Mutating a minibinder against a bacterial 6-phosphogluconolactonase

Target sequence: MLDRDYALLVGSYSDMDALAHQPYAPVPGKGIYAMTLDKAGKLSLTATTEALNPAVMIPHSDGKTLYAIVETIQDEGTVLRYTVNADGTLTYHDTFQASGRSTCYLALSPEKDAAIVINYWDAIVDVVDVDAEGKLGAIRQSFKQFYRPQGEWRQVTDREDHWGNRQVGPHAHCAHFWNGRVFIPDLGENAVFQYRYDAGKKELTRETYIPFEAGSGPRHMAMHPTLDICYVSNELFNTVCVARLDASEPEAVKPRLIPFQYESTVDDRENVSYVSEIKLSPDAKFLYVSNRGDNSLAIFKVLEDGQLERTGLVPTGGKFPRHFSITPCGKAVIVANQDSGHIRVLSRDVETGDLTMTDEIYEIPAPNYIRFVNC

Starting binder, 73 residues: SRAHQLKMAKYQQQYMEDFMEVLESEKEKLLEKNGGGDVEDEEDAEYLEFLEENMEGVAEILEEIAEEIEELE

Predicted starting complex, target first:
């Protein structure tokens, strides 16, 4: 099935009462599960590391350092720094204290000497020093993201979910550096914010924002590696926005993310569902999106101009697929079914992008994130 | 559940109270930049109006949240 054995880490929710959302998982997870996916596509456990709600795991460019992001609404979030050992175990080093709640993302600067830490709940953005060992240090800047609308503050009250109305105010969800700028989607503001990044000062200055349709709830982004194209997932609308990235007039203050296509991630948008993860295949010929509620992976072919054509909608074999990851060889997808408490393996056809469920299943309570490591 | 709804309503209340503090701080900075007097710069006057409109909206939402909490008790 695969070109080699792979090591991976699987995050899990260990304290579901501490979340801004309510997983229906019957038992909590232990934190981080270190696993092996062998060449035959079989999963086995190597070790567990206890951690509070490690919901996002971001590697440092050194290939050994890992940041695990602690998601909690009860307190300001944290970022745990580990070394990933050769045997799959984690060695803990230190904890960084974020400035906001439900911390959900970390983006390293191109220079690797700074990081942007995103706090979802209160939309607080931290710009933080990163030293030579990858340690997060001084906060250079911390601010609440909100845009300057003319007119009414809009509340989207027609959304039916267990978390209440999530658009009464800003909720920042990720960050991506691009060409001296940073884009930060905001679920609550229905926009992608655009900042200029000053690498010398390690500071963001807001330039403008890119409005999305009211109620859409932008969440995550995938940047095309060779085209000036990005993809923005809309959690609440169950769509993917295809946008051009405008590099012209590099000093001008103007919108750099220009939407031009929208594609549905589900067949029936009347069903309650929430887009979560969005990823390009390793060759960037296909895009994948997970649908929590529909319980599916949407498959899109990436056309020559970056436009999308949906070619599949495949069940994940469980409930509430919060996250998935594609093997570096491109021949398998691992999906975390949060509410049914397992991860599943799908084989992937590299030429068609098609997914086929295998019989491999591994029980992990409340799984939320998958990261291949030691690649 | 009713217990979860009450928990989230209280977090939303704290969220909006904190947002009001941010808006108040931004207004204070804007007024200080303008010498504490009238805001005559067109861009700054537009930002002041934005801040005041948001503060009014947040106050209305806080009132609604307080009513929701009372009902959920």
């Amino acid at each position: 099935m695969l070109d080699r054995d792979y090591a991976l880490l699987v995050g899990s929710y260990s304290d579901m009462d501490a979340l801004a959302h309510q997983p229906y998982a019957p038992v909590p997870g232990k934190g981080i599960y270190a696993m092996t996916l062998d060449k035959a596509g079989k999963l086995s456990l190597t070790a567990t590391t206890e951690a509070l709600n490690p919901a996002v795991m971001i590697p440092h460019s050194d290939g050994k350092t890992l940041y695990a992001i602690v998601e909690t609404i009860q307190d300001e979030g944290t970022v745990l720094r580990y070394t990933v050992n050769a045997d799959g175990t984690l060695t803990y080093h230190d904890t960084f204290q974020a400035s906001g709640r439900s911390t959900c993302y970390l983006a390293l600067s191109p220079e690797k000497d700074a990081a942007i830490v995103i706090n979802y709940w209160d939309a607080i953005v931290d710009v933080v020093d990163v030293d030579a060992e990858g340690k997060l240090g001084a906060i250079r800047q911390s601010f609440k993201q909100f845009y300057r609308p003319q007119g009414e503050w809009r509340q989207v009250t027609d959304r039916e979910d267990h978390w209440g109305n999530r658009q009464v105010g800003p909720h920042a969800h990720c960050a991506h550096f691009w060409n001296g700028r940073v884009f930060i989607p905001d679920l609550g503001e229905n926009a992608v914010f655009q900042y200029r990044y000053d690498a010398g000062k390690k500071e963001l200055t807001r330039e403008t924002y890119i409005p999305f349709e009211a109620g859409s709830g932008p969440r995550h982004m995938a940047m095309h590696p060779t085209l000036d194209i990005c993809y923005v997932s809309n959690e609440l609308f169950n769509t993917v926005c295809v946008a051009r990235l405008d590099a012209s007039e590099p000093e001008a203050v103007k919108p750099r993310l220009i939407p031009f296509q929208y594609e549905s991630t589900v067949d029936d948008r009347e069903n309650v569902s929430y887009v979560s993860e969005i990823k390009l295949s390793p060759d960037a010929k296909f895009l994948y999106v997970s649908n929590r509620g529909d319980n599916s992976l949407a498959i899109f072919k990436v056309l020559e101009d970056g436009q999308l054509e949906r070619t599949g909608l495949v069940p994940t074999g469980g409930k509430f697929p919060r996250h998935f990851s594609i093997t570096p060889c491109g021949k398998a997808v691992i999906v975390a079914n949060q509410d049914s408490g397992h991860i599943r393996v799908l084989s992937r056809d590299v030429e068609t992008g098609d997914l086929t469920m295998t019989d491999e299943i591994y029980e992990i309570p409340a799984p939320n994130y998958i990261r291949f490591v030691n690649c | 559940s009713r217990a979860h709804q009450l928990k989230m309503a209280k977090y939303q209340q704290q969220y909006m109270e904190d947002f009001m503090e941010v808006l108040e701080s931004e207004k204070e900075k804007l007024l200080e930049k303008n010498g504490g007097g009238d805001v005559e710069d067109e861009e700054d006057a537009e930002y002041l109006e934005f801040l005041e409109e948001n503060m009014e909206g947040v106050a209305e939402i806080l009132e609604e949240i307080a009513e929701e909490i009372e009902e959920l008790e």

The site on this 6-phosphogluconolactonase was made mostly of loops. Binder helix 1 ran from the target's A20 and Q22, past I73, Q74 and W121, to a patch around K144, F146, W153 and P170. Helix 2 lay against the target's F146 to P149 stretch and W153. All structures and outcomes here were computed from predicted interfaces, not measured. Each step mutated the parent sequence, meaning the best binder up to that point.

Step 1. Against the parent sequence, the D38→P variant lost on predicted affinity. Position 38 sat in a binder loop, and neither residue made steady contact with the target. Proline removes a charge and restricts the backbone, which may have disturbed the loop, but the contacts offered no explanation.

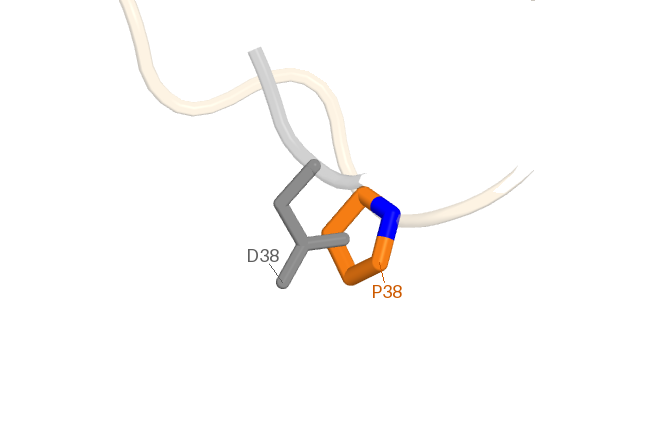
D38→P, with no target residue near enough to draw; close-ups show the old side chain in gray, the new one in orange and target residues in blue. The close-ups each come from a single predicted structure, whose polar contacts are dashed; a bond that most other predictions lack is treated as absent in the text.

Step 2. Given E26→K/F50→Y/I61→T, the binder was expected to bind much worse, and it could no longer be placed with confidence. On helix 2, F50 had rested on the target's F146, Y147, R148 and P149, and I61 on target W153. Both replacements added a hydroxyl at a largely hydrophobic contact, while E26→K reversed a helix 1 charge that had no steady partner on the target. The three effects could not be separated.

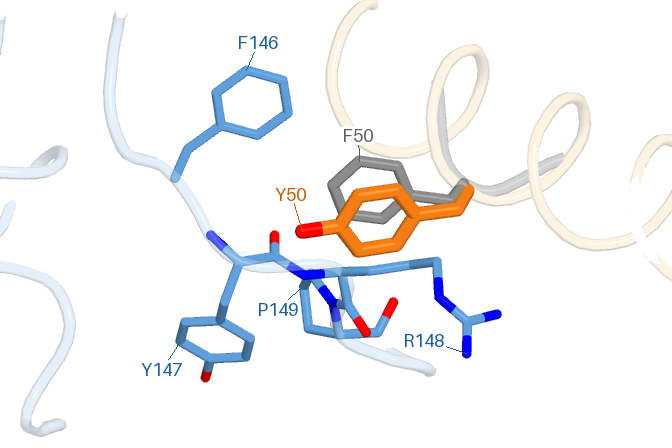
F50→Y laid onto the parent's pose, beside target F146, Y147, R148 and P149.

Step 3. As a result of M8→L, predicted affinity fell sharply, and no reliable binding pose remained. M8, on helix 1, had packed against the target's A20 and W121. Leucine is similarly hydrophobic, but it is branched and has less reach than flexible methionine. This spot therefore probably selected for shape as well as hydrophobicity.

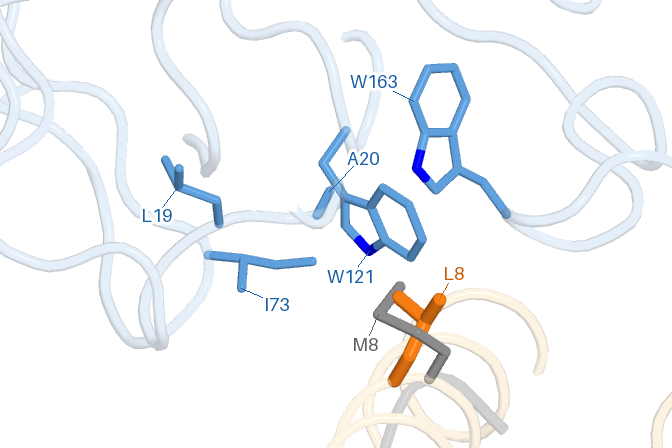
M8→L among target L19, A20, I73, W121 and W163.

Step 4. The Y11→N/F19→Q/E53→N variant lost heavily to the parent sequence on modelled affinity, and its position on the target was uncertain. Y11 had covered the target's I73 and Q74, and F19 had nestled among target K144, F146, W153 and P170. Trading two helix 1 rings for small polar amides plausibly removed much of the buried surface. E53, on helix 2, had made no lasting contact, though its share of the loss was unknown.

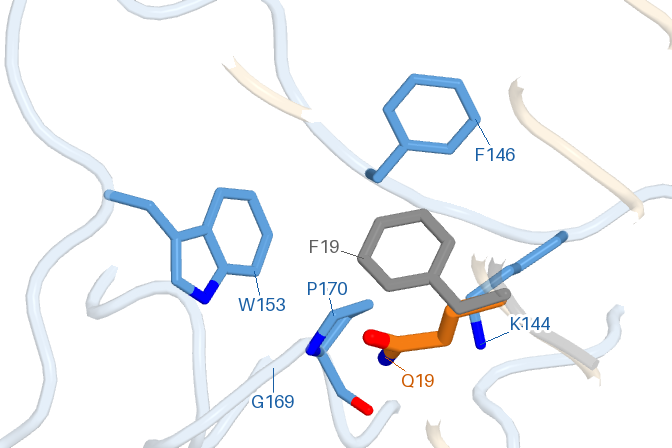
F19→Q laid onto the parent's pose, with target K144, F146, W153, G169 and P170.

Step 5. With Q12→L/E26→R/E53→I, the binder was likely to bind far less well, and the model settled on no dependable pose. Only Q12, on helix 1, had touched the target steadily, at W121. Leucine can pack on tryptophan but lacks glutamine's polar tip, which might have mattered. So might the removal of two negative charges elsewhere.

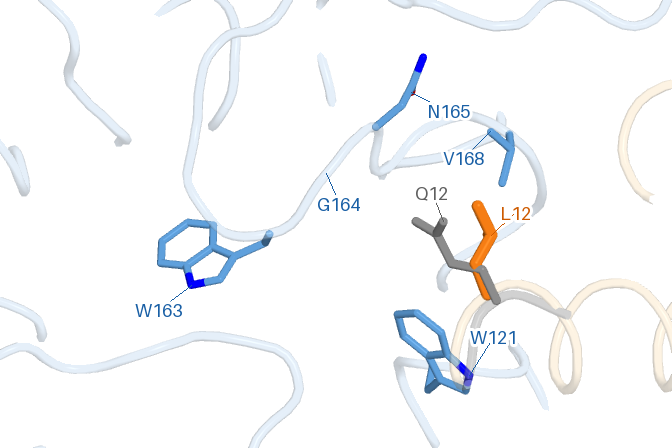
Q12→L laid onto the parent's pose, near target W121, W163, G164, N165 and V168.

Step 6. Following Y15→K, computed affinity decreased greatly. Y15, on helix 1, had packed on the target's W121, D122, G169 and H171 and hydrogen-bonded to the backbone of P170. The binder now took a different pose, in which K15 had no stable contact. Besides losing the ring, it may have suffered from bringing a positive charge near target K144.

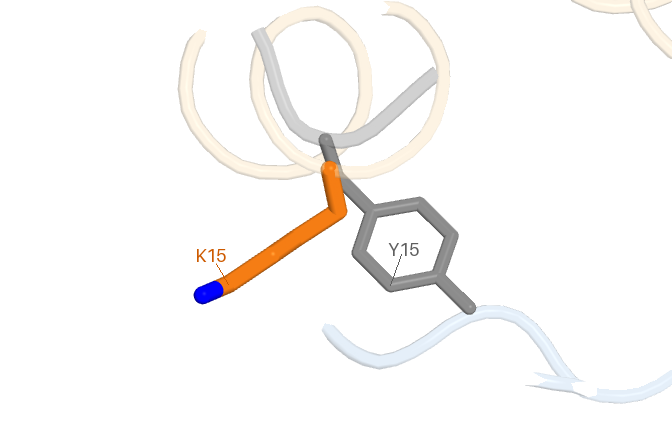
Y15→K, with the parent binder laid onto the new pose and no target residue near enough to draw.

Step 7. The E46→R variant trailed the parent sequence in predicted affinity. Neither residue at this helix 2 position engaged the target steadily, but binder V22 lost its contact with target K144. Repulsion from the nearby target R148 was a possible cause, although the contacts did not establish it. The starting binder was still the parent sequence.

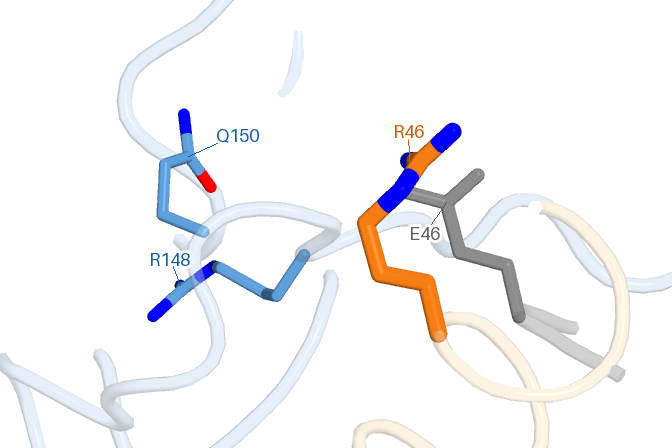
E46→R near target R148 and Q150.

Step 8. Given H4→F, the binder was expected to bind the target better. H4, near the start of helix 1, had packed on the target's Q22 and hydrogen-bonded to the backbone of H162. Phenylalanine gave up that bond but packed on target A20, H21, Q22 and W163. Broader burial of a nonpolar ring apparently outweighed the polar contact, and F4 was carried forward.

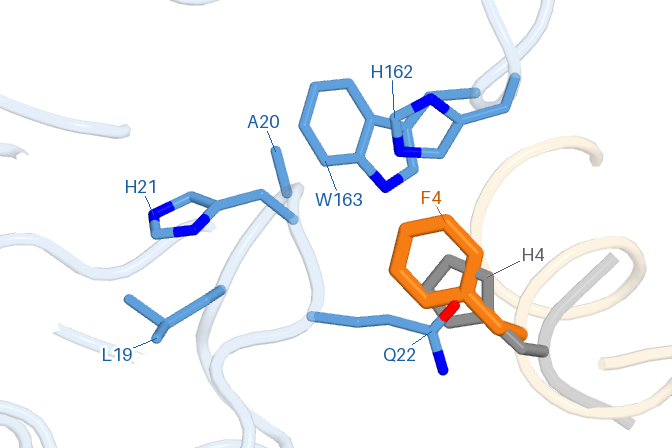
H4→F with target L19, A20, H21, Q22, H162 and W163.

Step 9. As a result of F19→W, predicted affinity decreased. Tryptophan touched the same target residues as phenylalanine had in this parent: K144, F146 and P170. However, binder L23 and F50 both lost contact with target F146. The larger ring seems to have crowded the patch, costing its neighbours their packing without finding new partners.

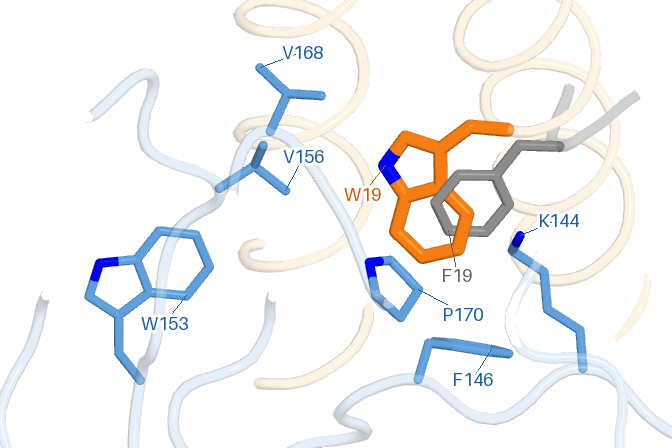
F19→W among target K144, F146, W153, V156, V168 and P170.

Step 10. Against the parent sequence, the M8→L/Y11→S/N54→I variant lost by a wide margin on modelled affinity and gave no trustworthy pose. M8→L had been damaging by itself in step 3 and might have sufficed here. In addition, serine removed the ring lying on target I73 and Q74, and isoleucine could not supply the hydrogen bond that N54, on helix 2, had made to target W153.

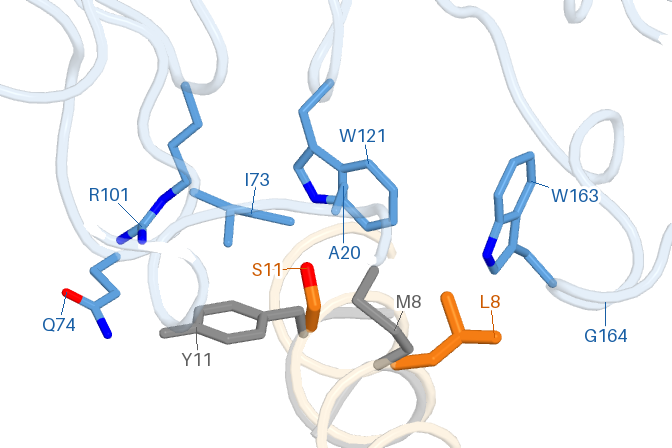
M8→L/Y11→S laid onto the parent's pose, with target A20, I73, Q74, R101, W121, W163 and G164.

Step 11. With F4→L/Q12→V/V22→F, the binder was predicted to bind much worse, and its docking became uncertain. All three positions were helix 1 contacts. Leucine removed the ring from the target's A20, H21, Q22 and W163. Valine, a poor helix former, shortened the side chain facing target W121, and phenylalanine added bulk where V22 had met target K144 and F146. Any of these could have spoiled the fit.

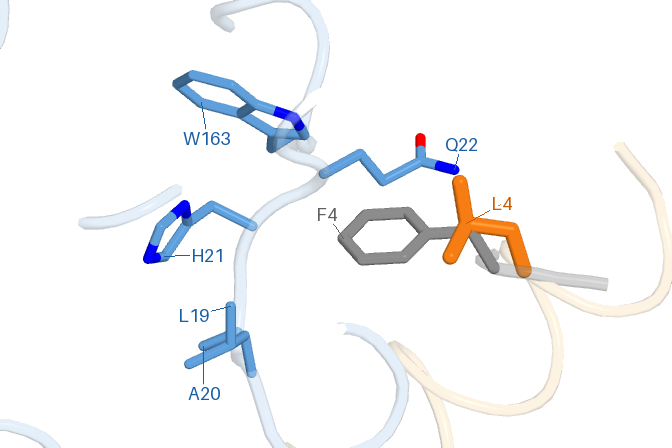
F4→L laid onto the parent's pose, beside target L19, A20, H21, Q22 and W163.

Step 12. As a result of Y15→D, computed affinity increased. Aspartate kept contact with the target's W121 and D122, gave up those with G169, P170 and H171, and formed a salt bridge with target K144. Together with step 6, this suggested that charge mattered here: the ring was dispensable when its replacement complemented the target's lysine. D15 joined F4 in the parent sequence.

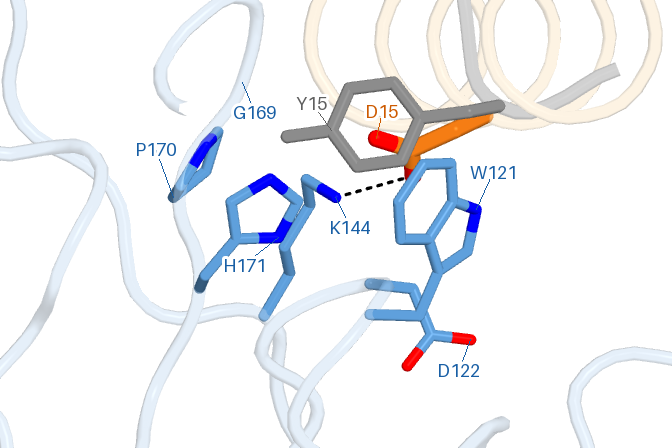
Y15→D with target W121, D122, K144, G169, P170 and H171.

Step 13. The Y47→W/F50→V/I61→L variant beat the parent sequence on predicted affinity. On helix 2, Y47 had lacked a steady contact, whereas W47 packed on the target's F146 and R206. The smaller V50 kept target Y147 but released F146, and position 61 moved from target W153 to Q150 and R154. Binder L51 also gained target F146 and binder E53 gained target P149, while binder M16 lost target V168. Helix 2 appeared to have reseated itself. No single mutation could take the credit, and all three were kept.

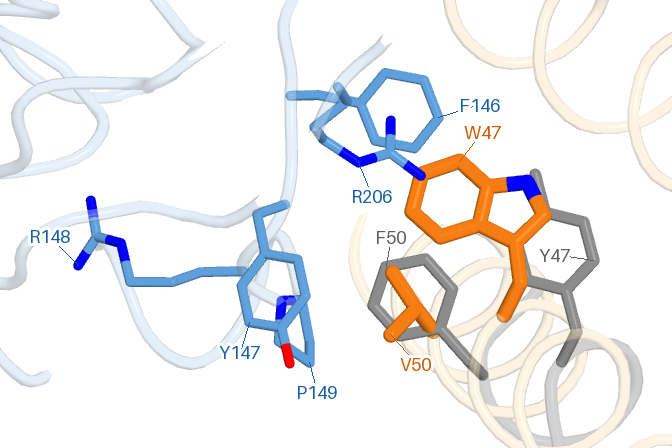
Y47→W/F50→V against target F146, Y147, R148, P149 and R206.

Step 14. Given Y11→F, the binder was expected to bind about as well as before. Both rings packed on the target's I73, Q74 and W121, and binder V22 picked up target K144. The hydroxyl thus seemed to contribute little, with the ring doing the work. The parent sequence kept Y11.

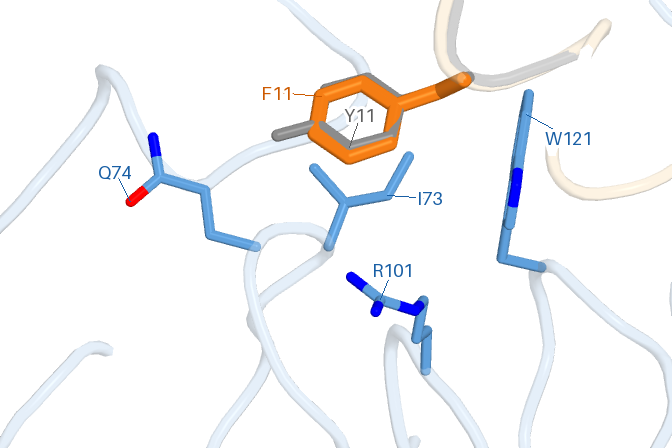
Y11→F beside target I73, Q74, R101 and W121.

Step 15. After W47→Q, modelled affinity dropped steeply. Glutamine held neither of tryptophan's target partners, F146 and R206. Binder V50 also lost target Y147, binder L51 lost target F146, and even Y11 on helix 1 lost target Q74. A broad indole suits both an aromatic neighbour and an arginine, and it probably steadied the surrounding interface too.

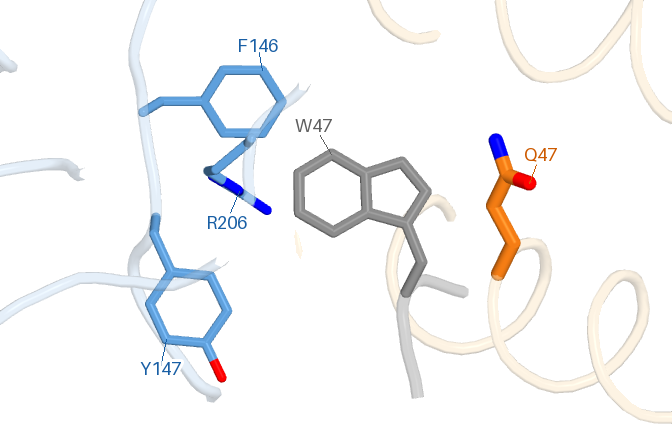
W47→Q near target F146, Y147 and R206.

Step 16. Against the parent sequence, the W47→D variant lost on predicted affinity. Aspartate likewise made no steady contact. Binder V50 lost target Y147 and binder E64 lost its salt bridge to target R154, although binder V22 gained target K144. The loss was milder than with glutamine, perhaps because a negative charge suited the nearby target R148 and R206, but no salt bridge appeared to support that idea. W47 stayed.

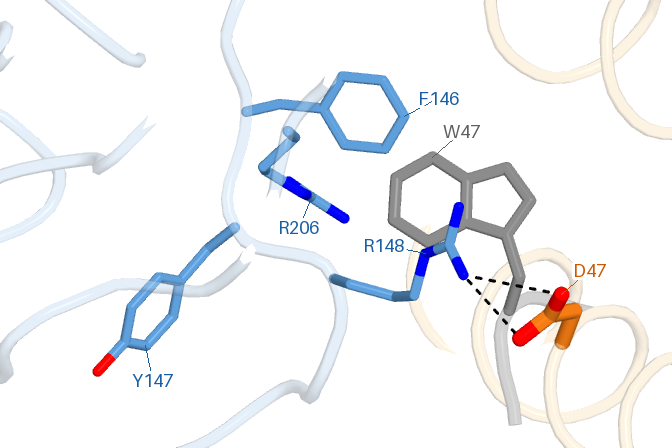
W47→D near target F146, Y147, R148 and R206.

The best design came from step 13 and carried H4→F/Y15→D/Y47→W/F50→V/I61→L. Its interface was confidently modelled, and its predicted affinity was far better than that of the starting binder.

Final sequence: SRAFQLKMAKYQQQDMEDFMEVLESEKEKLLEKNGGGDVEDEEDAEWLEVLEENMEGVAELLEEIAEEIEELE

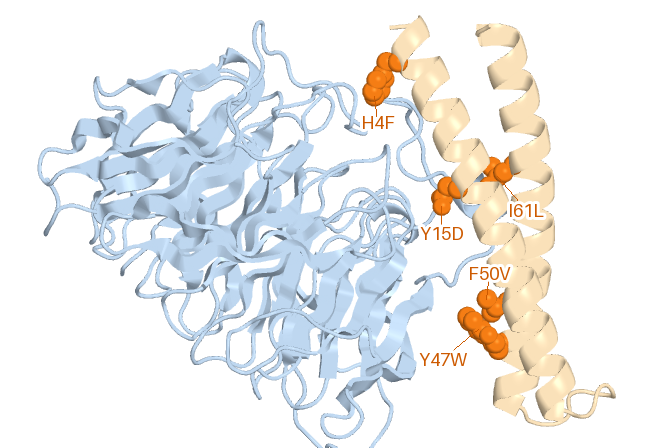
The final complex, with the target in pale blue, the binder in pale orange and side chains that differ from the start as orange spheres.

On helix 1, the predictions favored phenylalanine at binder position 4, against the target's A20 to Q22 and W163, and methionine at 8, against target A20 and W121. Position 11 accepted tyrosine or phenylalanine over target I73, Q74 and W121. Position 15 did best with aspartate facing target K144, and 19 with phenylalanine in the target's F146, W153 and P170 patch. Binder K7 and Q12 added hydrogen bonds to the target backbone, though neither was tested alone.

On helix 2, the predictions favored tryptophan at 47, against target F146 and R206, with V50 and L61 supported only as part of that combination. Binder L51 and N54 also packed on target F146, N54 hydrogen-bonded to target Y147 and Q150, and binder E60 and E64 formed salt bridges with target R154.

The predictions argued against leucine at 8, lysine at 15, tryptophan at 19, and glutamine or aspartate at 47. Proline at 38 and arginine at 46 were also unfavorable despite making no steady contact. Overall, the modelled site preferred closely fitted nonpolar side chains on its aromatic patches and acidic ones facing its K144 and R154.